Client: Which surface does this nanobody cover on the CENP-V/GFA domain-containing protein from Mastigocoleus testarum BC008?

The target sequence is MRQKLTGGCLCKSIRYEVDEVFDSGYCHCSMCRKLSGAPVLVWGVVKAPYFRLVKGTPTEYASSENGIRGFCPTCGSQLFYRNKVSDDIEINLGTLDNPELVEPKVHVFTDNQLSWFQLSDSLPRYQDNVIPDPEYRSGNSQ

The starting binder is EVQLVESGGGLVQAGGSLRLSCVASGIPLSDYSNAWYRQPPGNERDWVATIFFGSTSYADSVKGRFTVSRDNAKNTLYLQMNSLEPEDTATYYCWDSKDDIWGQGTLVTVSS

Folding the sequences together gives this model.
């Protein structure tokens, strides 16, 4: 069933719509920590036909050979990750207007999880990426 | 060095059409998103249209009249402008999302 979601950056100069989030999880990798400034980043996978920019356009930073990170150049909000060779985009769930409509389903890269940051859920936990597909998720574990 | 060069601007009567081009060098446009912005005389730069992740989006003021497209083989971004109105008079800028790169602009003047 299609689930329409809206979101954007803090300053509202960039707005997007999402028809469906296919998958979701917590990323504990060091790249996600450094880019967000938070101990973990919570992502939702969206396929290209289901994602639309409705206002503004993010600036993009090439964080690895194939990995690209989108952000608002005005307020700095980190909006998404994508891989150049993938049809998928991973939105940062904290940028949704109603983030409680999408619940994370997994923890990945827990080998980089900070020892003082713990969550008490019973979700599956993987030391590295659950799906070993470099086209889907870019970057090196750190 | 990355460069974006716009062309195709000029004087056109209201109701007319123009096609703007932006040729990129030093960067493959297909790896990133691309947009057109415009700056009306004496005003701030406004967003017009974007190609992002295989889809297009438009400002409300141009929706249905303007079409953005990209030719990856020519590394060129286009803006087809139809049903032009005097309020469309502006300098039009090409933009690439990688490191916020801008062209020099091309002037479009729409007369009544």
């Amino acid at each position: 069933m299609r689930q329409k979601l809206t979101g954007g950056c803090l300053c509202k100069s960039i707005r997007y719509e999402v028809d469906e989030v296919f998958d979701s999880g917590y990323c504990h990798c060091s790249m996600c920590r450094k880019l967000s400034g938070a101990p973990v980043l919570v992502w939702g996978v969206v396929k290209a036909p289901y994602f639309r920019l409705v206002k503004g356009t993010p600036t993009e930073y090439a964080s690895s050979e194939n990995g690209i990170r989108g952000f608002c150049p005005t307020c700095g909000s980190q909006l998404f990750y994508r891989n150049k060779v993938s049809d998928d985009i991973e939105i940062n769930l904290g940028t949704l207007d109603n983030p409680e409509l999408v619940e994370p389903k997994v923890h990945v890269f827990t080998d980089n999880q900070l020892s003082w940051f713990q969550l008490s859920d019973s979700l599956p936990r993987y030391q590295d990426n659950v799906i070993p597909d470099p086209e889907y998720r870019s970057g090196n574990s750190q | 060095e990355v460069q974006l060069v716009e062309s195709g601007g000029g004087l056109v009567q209201a109701g007319g059409s123009l096609r703007l081009s932006c040729v990129a060098s030093g960067i493959p446009l297909s790896d990133y998103s691309n947009a057109w912005y415009r700056q009306p005389p004496g005003n701030e730069r406004d967003w017009v249209a974007t190609i992002f992740f295989g889809s297009t989006s438009y400002a409300d003021s141009v929706k249905g009249r303007f079409t953005v497209s990209r030719d990856n083989a020519k590394n060129t971004l286009y803006l087809q402008m139809n049903s032009l109105e005097p309020e469309d008079t502006a300098t039009y800028y090409c933009w690439d999302s990688k490191d916020d790169i801008w062209g020099q602009g091309t002037l479009v003047t729409v007369s009544s």

Consultant: It covers several strands, their adjoining loops and a bit of helix. Every structure and outcome here is a model's prediction, untested by experiment. Numbering runs sequentially along each chain, not by an antibody scheme.

Binder Phe52 and Phe53, in CDR2, sit against a largely hydrophobic patch that includes target Ala48, Phe51, Leu53, Phe80 and Ile89. CDR1 reaches target Glu60, Ile68, Arg82 and Lys84, while CDR3 follows target Thr57 to Glu60.

Client: Each step changes the binder and is compared with the incumbent, the best design so far. What about tyrosine 32 to phenylalanine with serine 97 to alanine?

Consultant: Predicted binding is stronger, so both carry forward. In CDR1, Phe32 keeps the contact with target Ile68 and adds Ala62. In CDR3, Ala97 gives up a side-chain hydrogen bond to target Glu60 but keeps the backbone one and packs against Thr59. Shedding hydroxyls may suit these spots, though neither change can be credited alone.

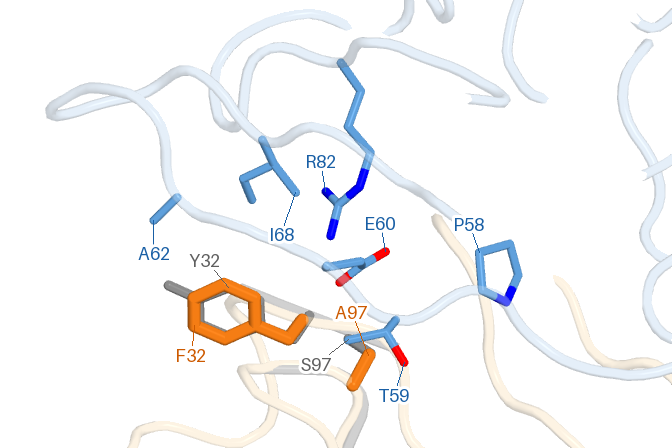
Tyrosine 32 to phenylalanine and serine 97 to alanine, with old side chains gray, new ones orange, and target residues including Thr59, Glu60, Ala62 and Ile68 blue. Here and below, any dashes link polar atoms that lie close in one sampled model; a bond that most other predictions lack is treated as absent in the text.

Client: And phenylalanine 53 to methionine?

Consultant: Predicted affinity rises, and Met53 joins the incumbent. It touches the same target residues as the ring: Ala48, Arg82, Asp87 and Ile89. The contacts don't explain the gain, though a flexible chain may fit this partly polar site better.

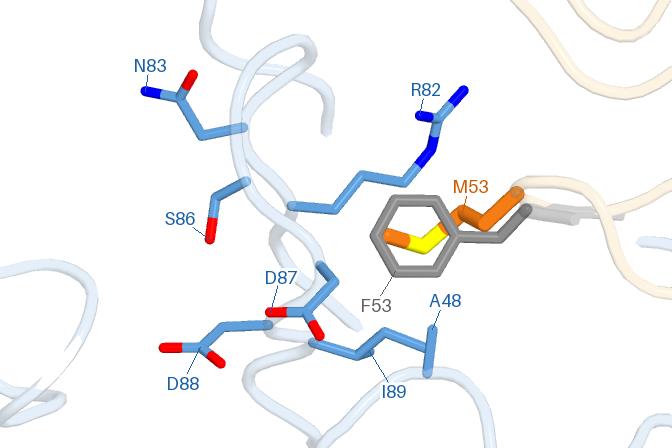
Phenylalanine 53 to methionine, near target Ala48, Arg82, Asp87 and Ile89.

Client: Phenylalanine 32 to leucine with methionine 53 to leucine?

Consultant: That is predicted to be severely damaging. The model finds no reliable placement for the binder. Phe32 lies against target Glu60, Ala62 and Ile68; leucine is still hydrophobic, but lacks that flat face and, at 53, methionine's reach. Either mismatch could matter.

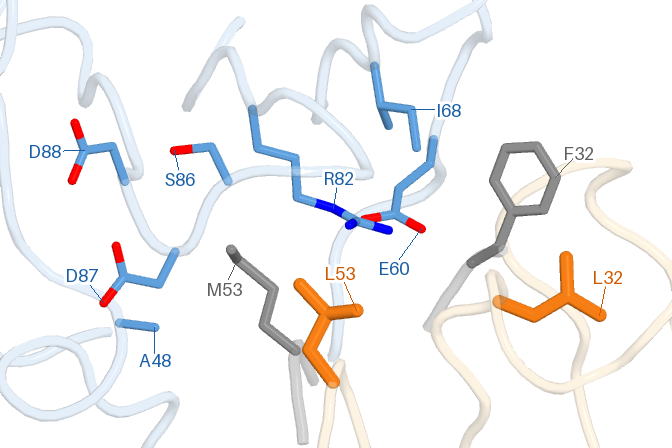
Leucine at 32 and 53, laid onto the earlier design's pose near target Ala48, Glu60, Ile68 and Arg82.

Client: Phenylalanine 32 to glutamate with threonine 50 to serine?

Consultant: By the model, this is far less likely to bind, and no trustworthy pose emerges. Glutamate would put a negative charge beside target Glu60 and nonpolar Ile68. In CDR2, Thr50 both hydrogen-bonds and packs with target Thr57, and serine lacks its methyl group.

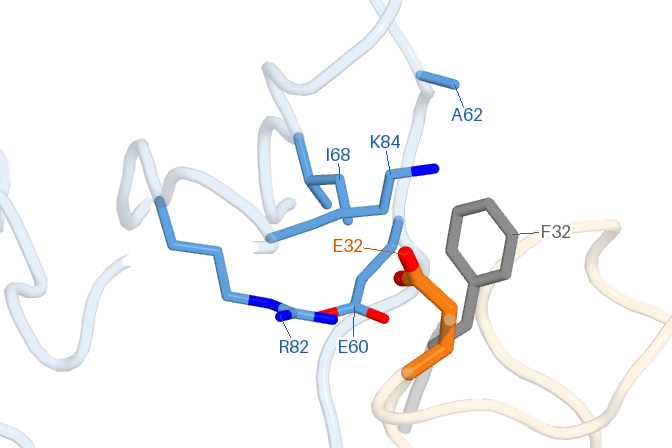
Phenylalanine 32 to glutamate, laid onto the earlier design's pose near target Glu60, Ala62 and Ile68.

Client: Aspartate 31 to leucine with alanine 97 to serine?

Consultant: Predicted binding is much weaker. In CDR1, Leu31 keeps the backbone hydrogen bond to target Arg82 but loses the packing and salt bridge with Lys84. Ser97 regains its hydrogen bond to target Glu60, so an added bond guarantees nothing. The lost charge pair is a plausible cause.

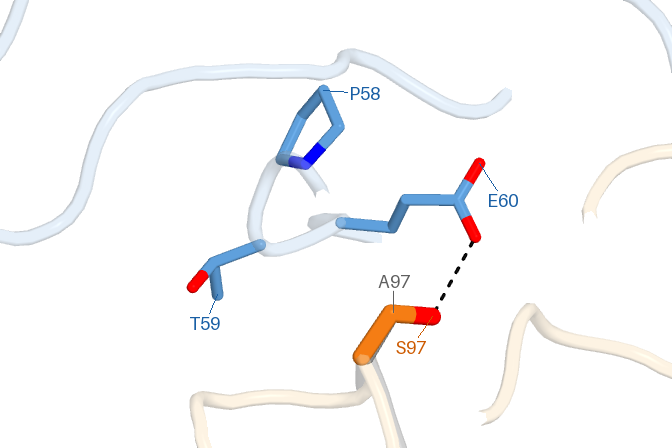
Alanine 97 to serine, near target Pro58, Thr59 and Glu60.

Client: Proline 28 to threonine with serine 55 to asparagine?

Consultant: The pair outperforms in silico and becomes the incumbent. Position 28, in CDR1, has no lasting target contact either way. In CDR2, Ser55 only grazes target Ala48, whereas the longer Asn55 hydrogen-bonds to its backbone. That may be the benefit, although Thr28 could act through loop shape.

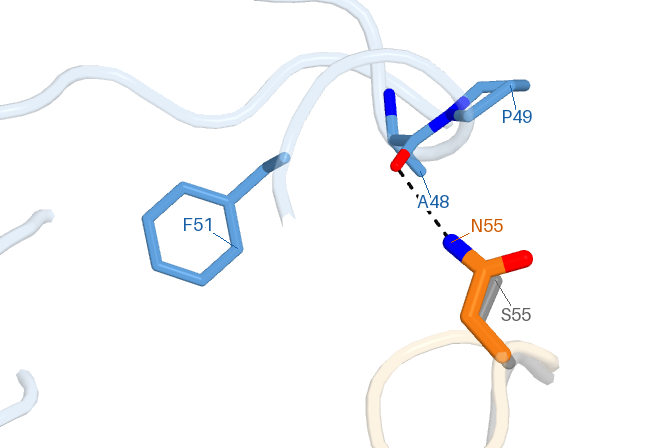
Serine 55 to asparagine, near target Ala48, Pro49 and Phe51.

Client: Serine 57 to asparagine with aspartate 100 to arginine?

Consultant: These are predicted to be tolerated, with no clear gain, so the incumbent stays. In CDR2, Asn57 packs against target Leu53 and bonds to its backbone, just as serine does. In CDR3, Arg100 loses aspartate's faint touch on target Thr59. Binder Thr50 gains contact with target Leu53, while binder Asp31 stops packing against Lys84.

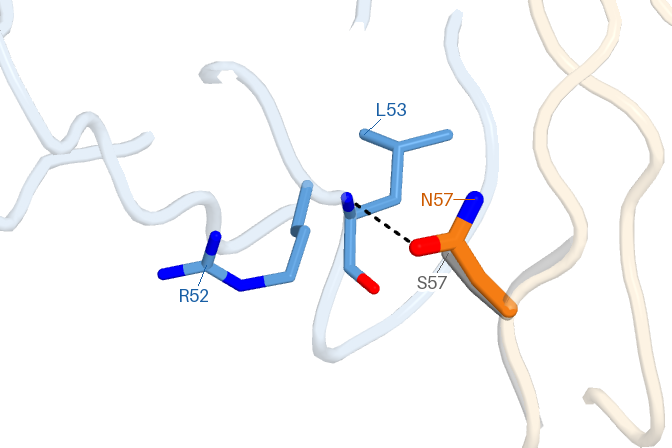
Serine 57 to asparagine, near target Arg52 and Leu53.

Client: Methionine 53 to leucine with aspartate 99 to histidine?

Consultant: Predicted affinity falls sharply, and the model cannot settle on a pose. The incumbent's Asp99, in CDR3, makes a backbone hydrogen bond with target Glu60. Both variants carrying Leu53 lose their pose, which hints that branching fits poorly between target Ala48 and Arg82, but each has a second change.

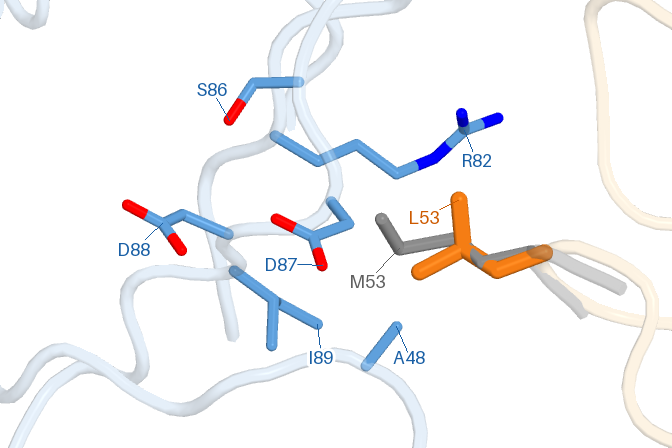
Methionine 53 to leucine, near target Ala48, Arg82, Asp87 and Ile89.

Client: Methionine 53 to phenylalanine with aspartate 99 to tyrosine?

Consultant: Predicted binding is about the same, and the incumbent remains. Phe53 keeps target Arg82 but trades Ala48, Asp87 and Ile89 for Phe80. Tyr99 loses the backbone bond to target Glu60, while binder Trp47 and Thr50 both gain contact with target Leu53. The new packing may offset the losses.

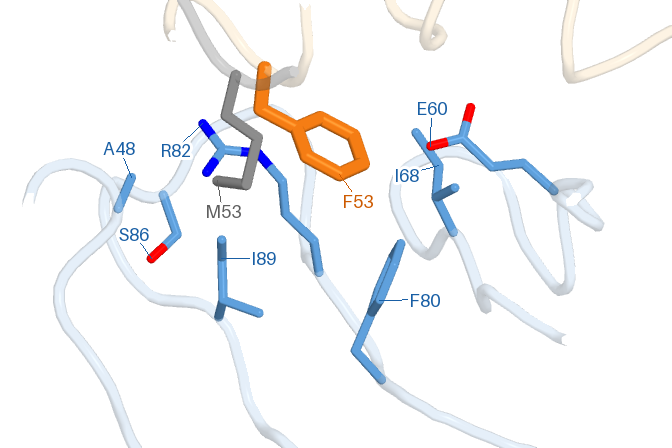
Methionine 53 to phenylalanine, near target Ala48, Phe80, Arg82 and Ile89.

Client: Phenylalanine 32 to asparagine with alanine 97 to leucine?

Consultant: This underperforms badly in silico, with no dependable pose. Asparagine offers little nonpolar surface to target Ala62 and Ile68, and leucine may crowd the spot where Ala97's backbone meets target Glu60.

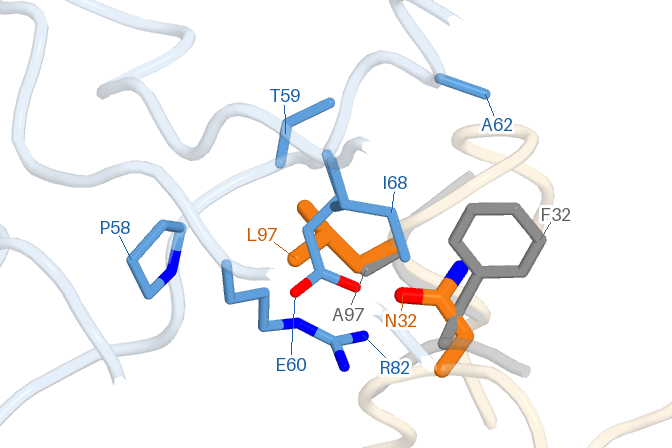
Phenylalanine 32 to asparagine and alanine 97 to leucine, laid onto the earlier design's pose near target Thr59, Glu60, Ala62 and Ile68.

Client: Serine 57 to asparagine with tryptophan 95 to serine?

Consultant: That is predicted to be advantageous, and both enter the incumbent. Asn57 again preserves the contacts with target Leu53, which binder Thr50 also reaches, and binder Asp31 stops packing against Lys84. In CDR3, Trp95 covers target Thr57, Pro58 and Thr59, yet Ser95 touches nothing consistently. Removing bulk may let the surroundings settle closer, but the contacts leave the gain unexplained, and neither change is isolated.

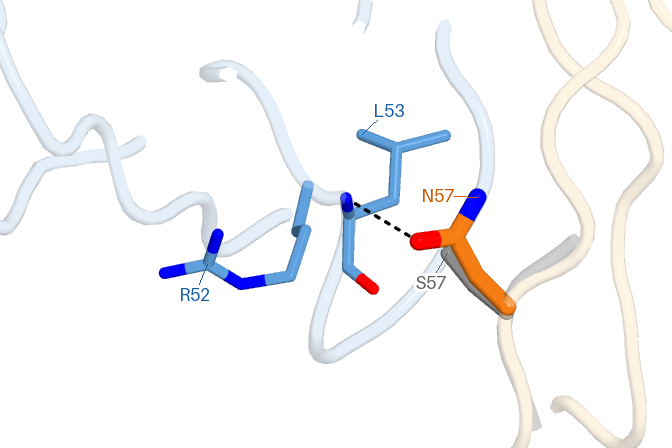
Serine 57 to asparagine, beside target Arg52 and Leu53.

Client: Asparagine 34 to valine with aspartate 100 to arginine?

Consultant: Predicted binding is far weaker. Position 34, in CDR1, stays off the target. Asp100 now packs against target Thr59; Arg100 does too, adding hydrogen bonds to it and to the Thr57 backbone. Binder Asp31 also regains its salt bridge with target Lys84. However, framework Tyr37 loses its bond to that Thr57 backbone, and binder Phe32 leaves Glu60 and Ala62, suggesting a costly shift in seating.

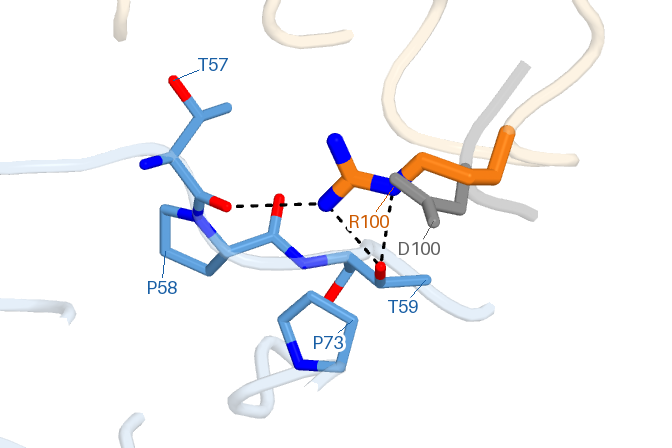
Aspartate 100 to arginine, near target Thr57, Pro58, Thr59 and Pro73.

Client: Lysine 98 to arginine with aspartate 99 to glycine?

Consultant: Predicted affinity falls steeply. In CDR3, position 98 only brushes the target with either side chain, while Gly99 loses the backbone bond to target Glu60, perhaps because glycine loosens the loop. Binder Phe32 and Tyr37 suffer the same losses as in the previous step, again despite a restored salt bridge to target Lys84.

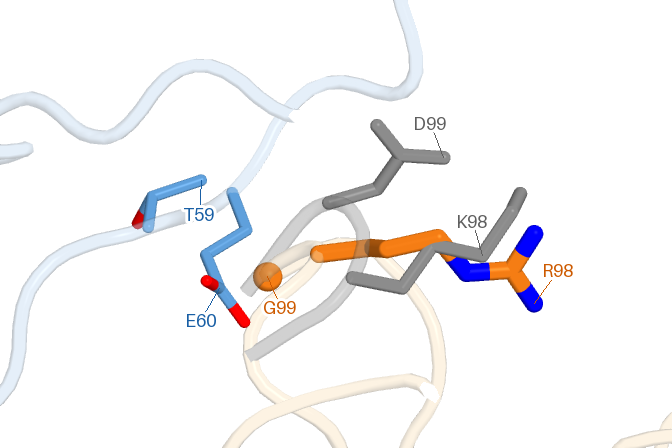
Lysine 98 to arginine and aspartate 99 to glycine, near target Thr59 and Glu60.

Client: Serine 95 to tryptophan with aspartate 99 to asparagine?

Consultant: The model makes this much less likely to bind. Trp95 returns to target Thr57 and Thr59, but Asn99 loses the bond to Glu60 and binder Asp100 leaves Thr59. The end of CDR3 may be displaced, though the Tyr99 variant shows that losing this bond need not be costly.

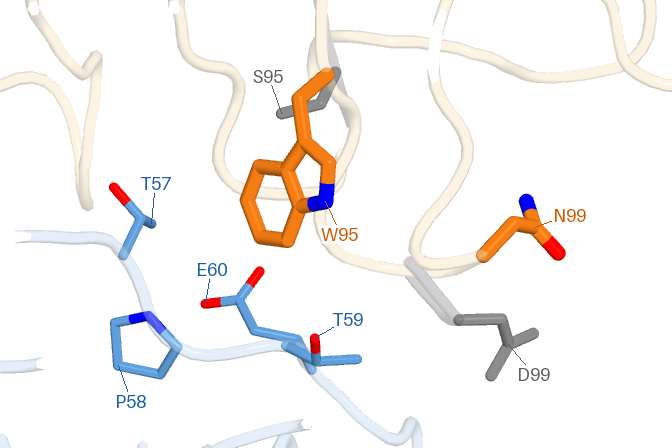
Serine 95 to tryptophan and aspartate 99 to asparagine, near target Thr57, Pro58, Thr59 and Glu60.

Client: Aspartate 99 to asparagine with aspartate 100 to arginine?

Consultant: Together they are predicted to be very damaging. Arg100 hydrogen-bonds to target Thr59 and the backbones of Thr57 and Pro58, but binder Asn99 and Phe32 lose Glu60, and Tyr37 loses Thr57. Arginine may compete with Tyr37 here; in the earlier, tolerated variant it makes no lasting target contact.

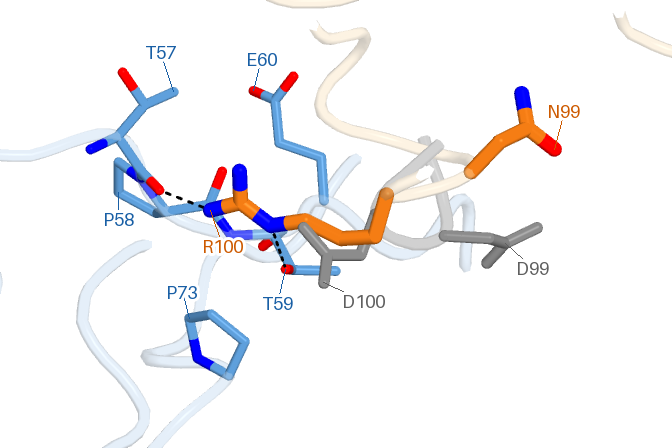
Aspartate 99 to asparagine and aspartate 100 to arginine, near target Thr57, Pro58, Thr59 and Glu60.

Client: Asparagine 57 to isoleucine with aspartate 100 to asparagine?

Consultant: This underperforms in silico. Ile57 spreads across target Leu53, Val54 and Lys55, but its side chain cannot bond to the Leu53 backbone. Asn100 still touches target Thr59. Binder Thr50 swaps packing on target Leu53 for a backbone bond to Gly56, and binder Tyr37 and Trp47 lose Thr57 and Val54, respectively. This strand seems to prefer a polar partner.

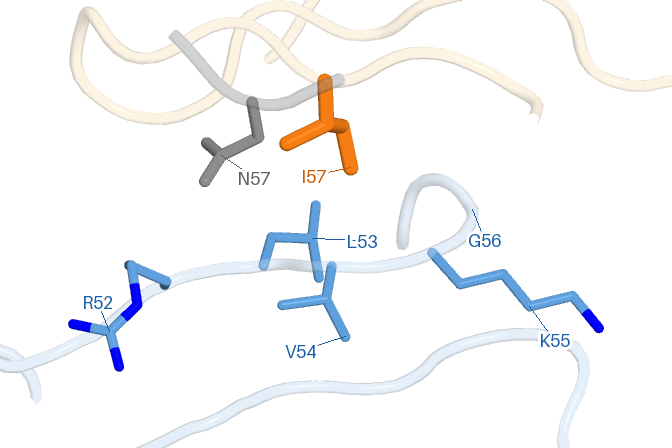
Asparagine 57 to isoleucine, near target Leu53, Val54 and Lys55.

Client: Aspartate 31 to alanine with alanine 35 to glycine?

Consultant: Predicted binding is weaker. Ala31 retains the backbone bond to target Arg82. In CDR1, Gly35 lacks the methyl group that rests on target Thr57, and binder Phe32 loses Glu60. Lost packing, extra flexibility or the missing charge near target Lys84 could each contribute.

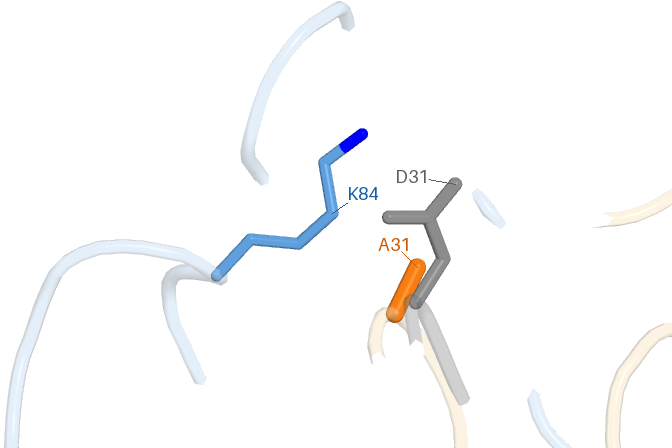
Aspartate 31 to alanine, near target Lys84.

Client: Which design is best overall?

Consultant: The incumbent carrying Thr28, Phe32, Met53, Asn55, Asn57, Ser95 and Ala97. Its predicted binding is much stronger than the starting binder's, though the modelled interface is only moderately certain.

Its sequence is EVQLVESGGGLVQAGGSLRLSCVASGITLSDFSNAWYRQPPGNERDWVATIFMGNTNYADSVKGRFTVSRDNAKNTLYLQMNSLEPEDTATYYCSDAKDDIWGQGTLVTVSS

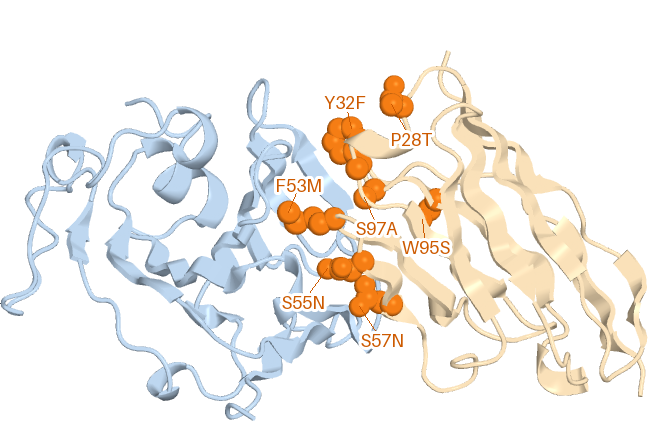
The final complex, with the target pale blue, the binder pale orange and side chains that differ from the start as orange spheres.

Client: So what does this target want from a binder?

Consultant: The predictions favor hydrophobic packing flanked by hydrogen bonds to the target's backbone. Binder Phe52 covers target Phe51, Leu53, Phe80 and Ile89, with flexible Met53 alongside, and aromatic Phe32 rests on target Ala62 and Ile68. Asparagines at binder 55 and 57 reach the backbones of target Ala48 and Leu53.

Target Glu60 pairs with the backbones of binder Ser33, Ala97 and Asp99, while target Thr57 is held by binder Ala35, Tyr37, Trp47 and Thr50. The favored designs keep binder 95 and 97 small and retain aspartates at 31, 99 and 100.

The predictions discourage nonaromatic residues at binder 32, leucine at 53, isoleucine at 57, and glycine at 35 or 99, although all these lessons come from paired changes. Above all, they caution against adding contacts at the expense of those made by binder Phe32 and Tyr37.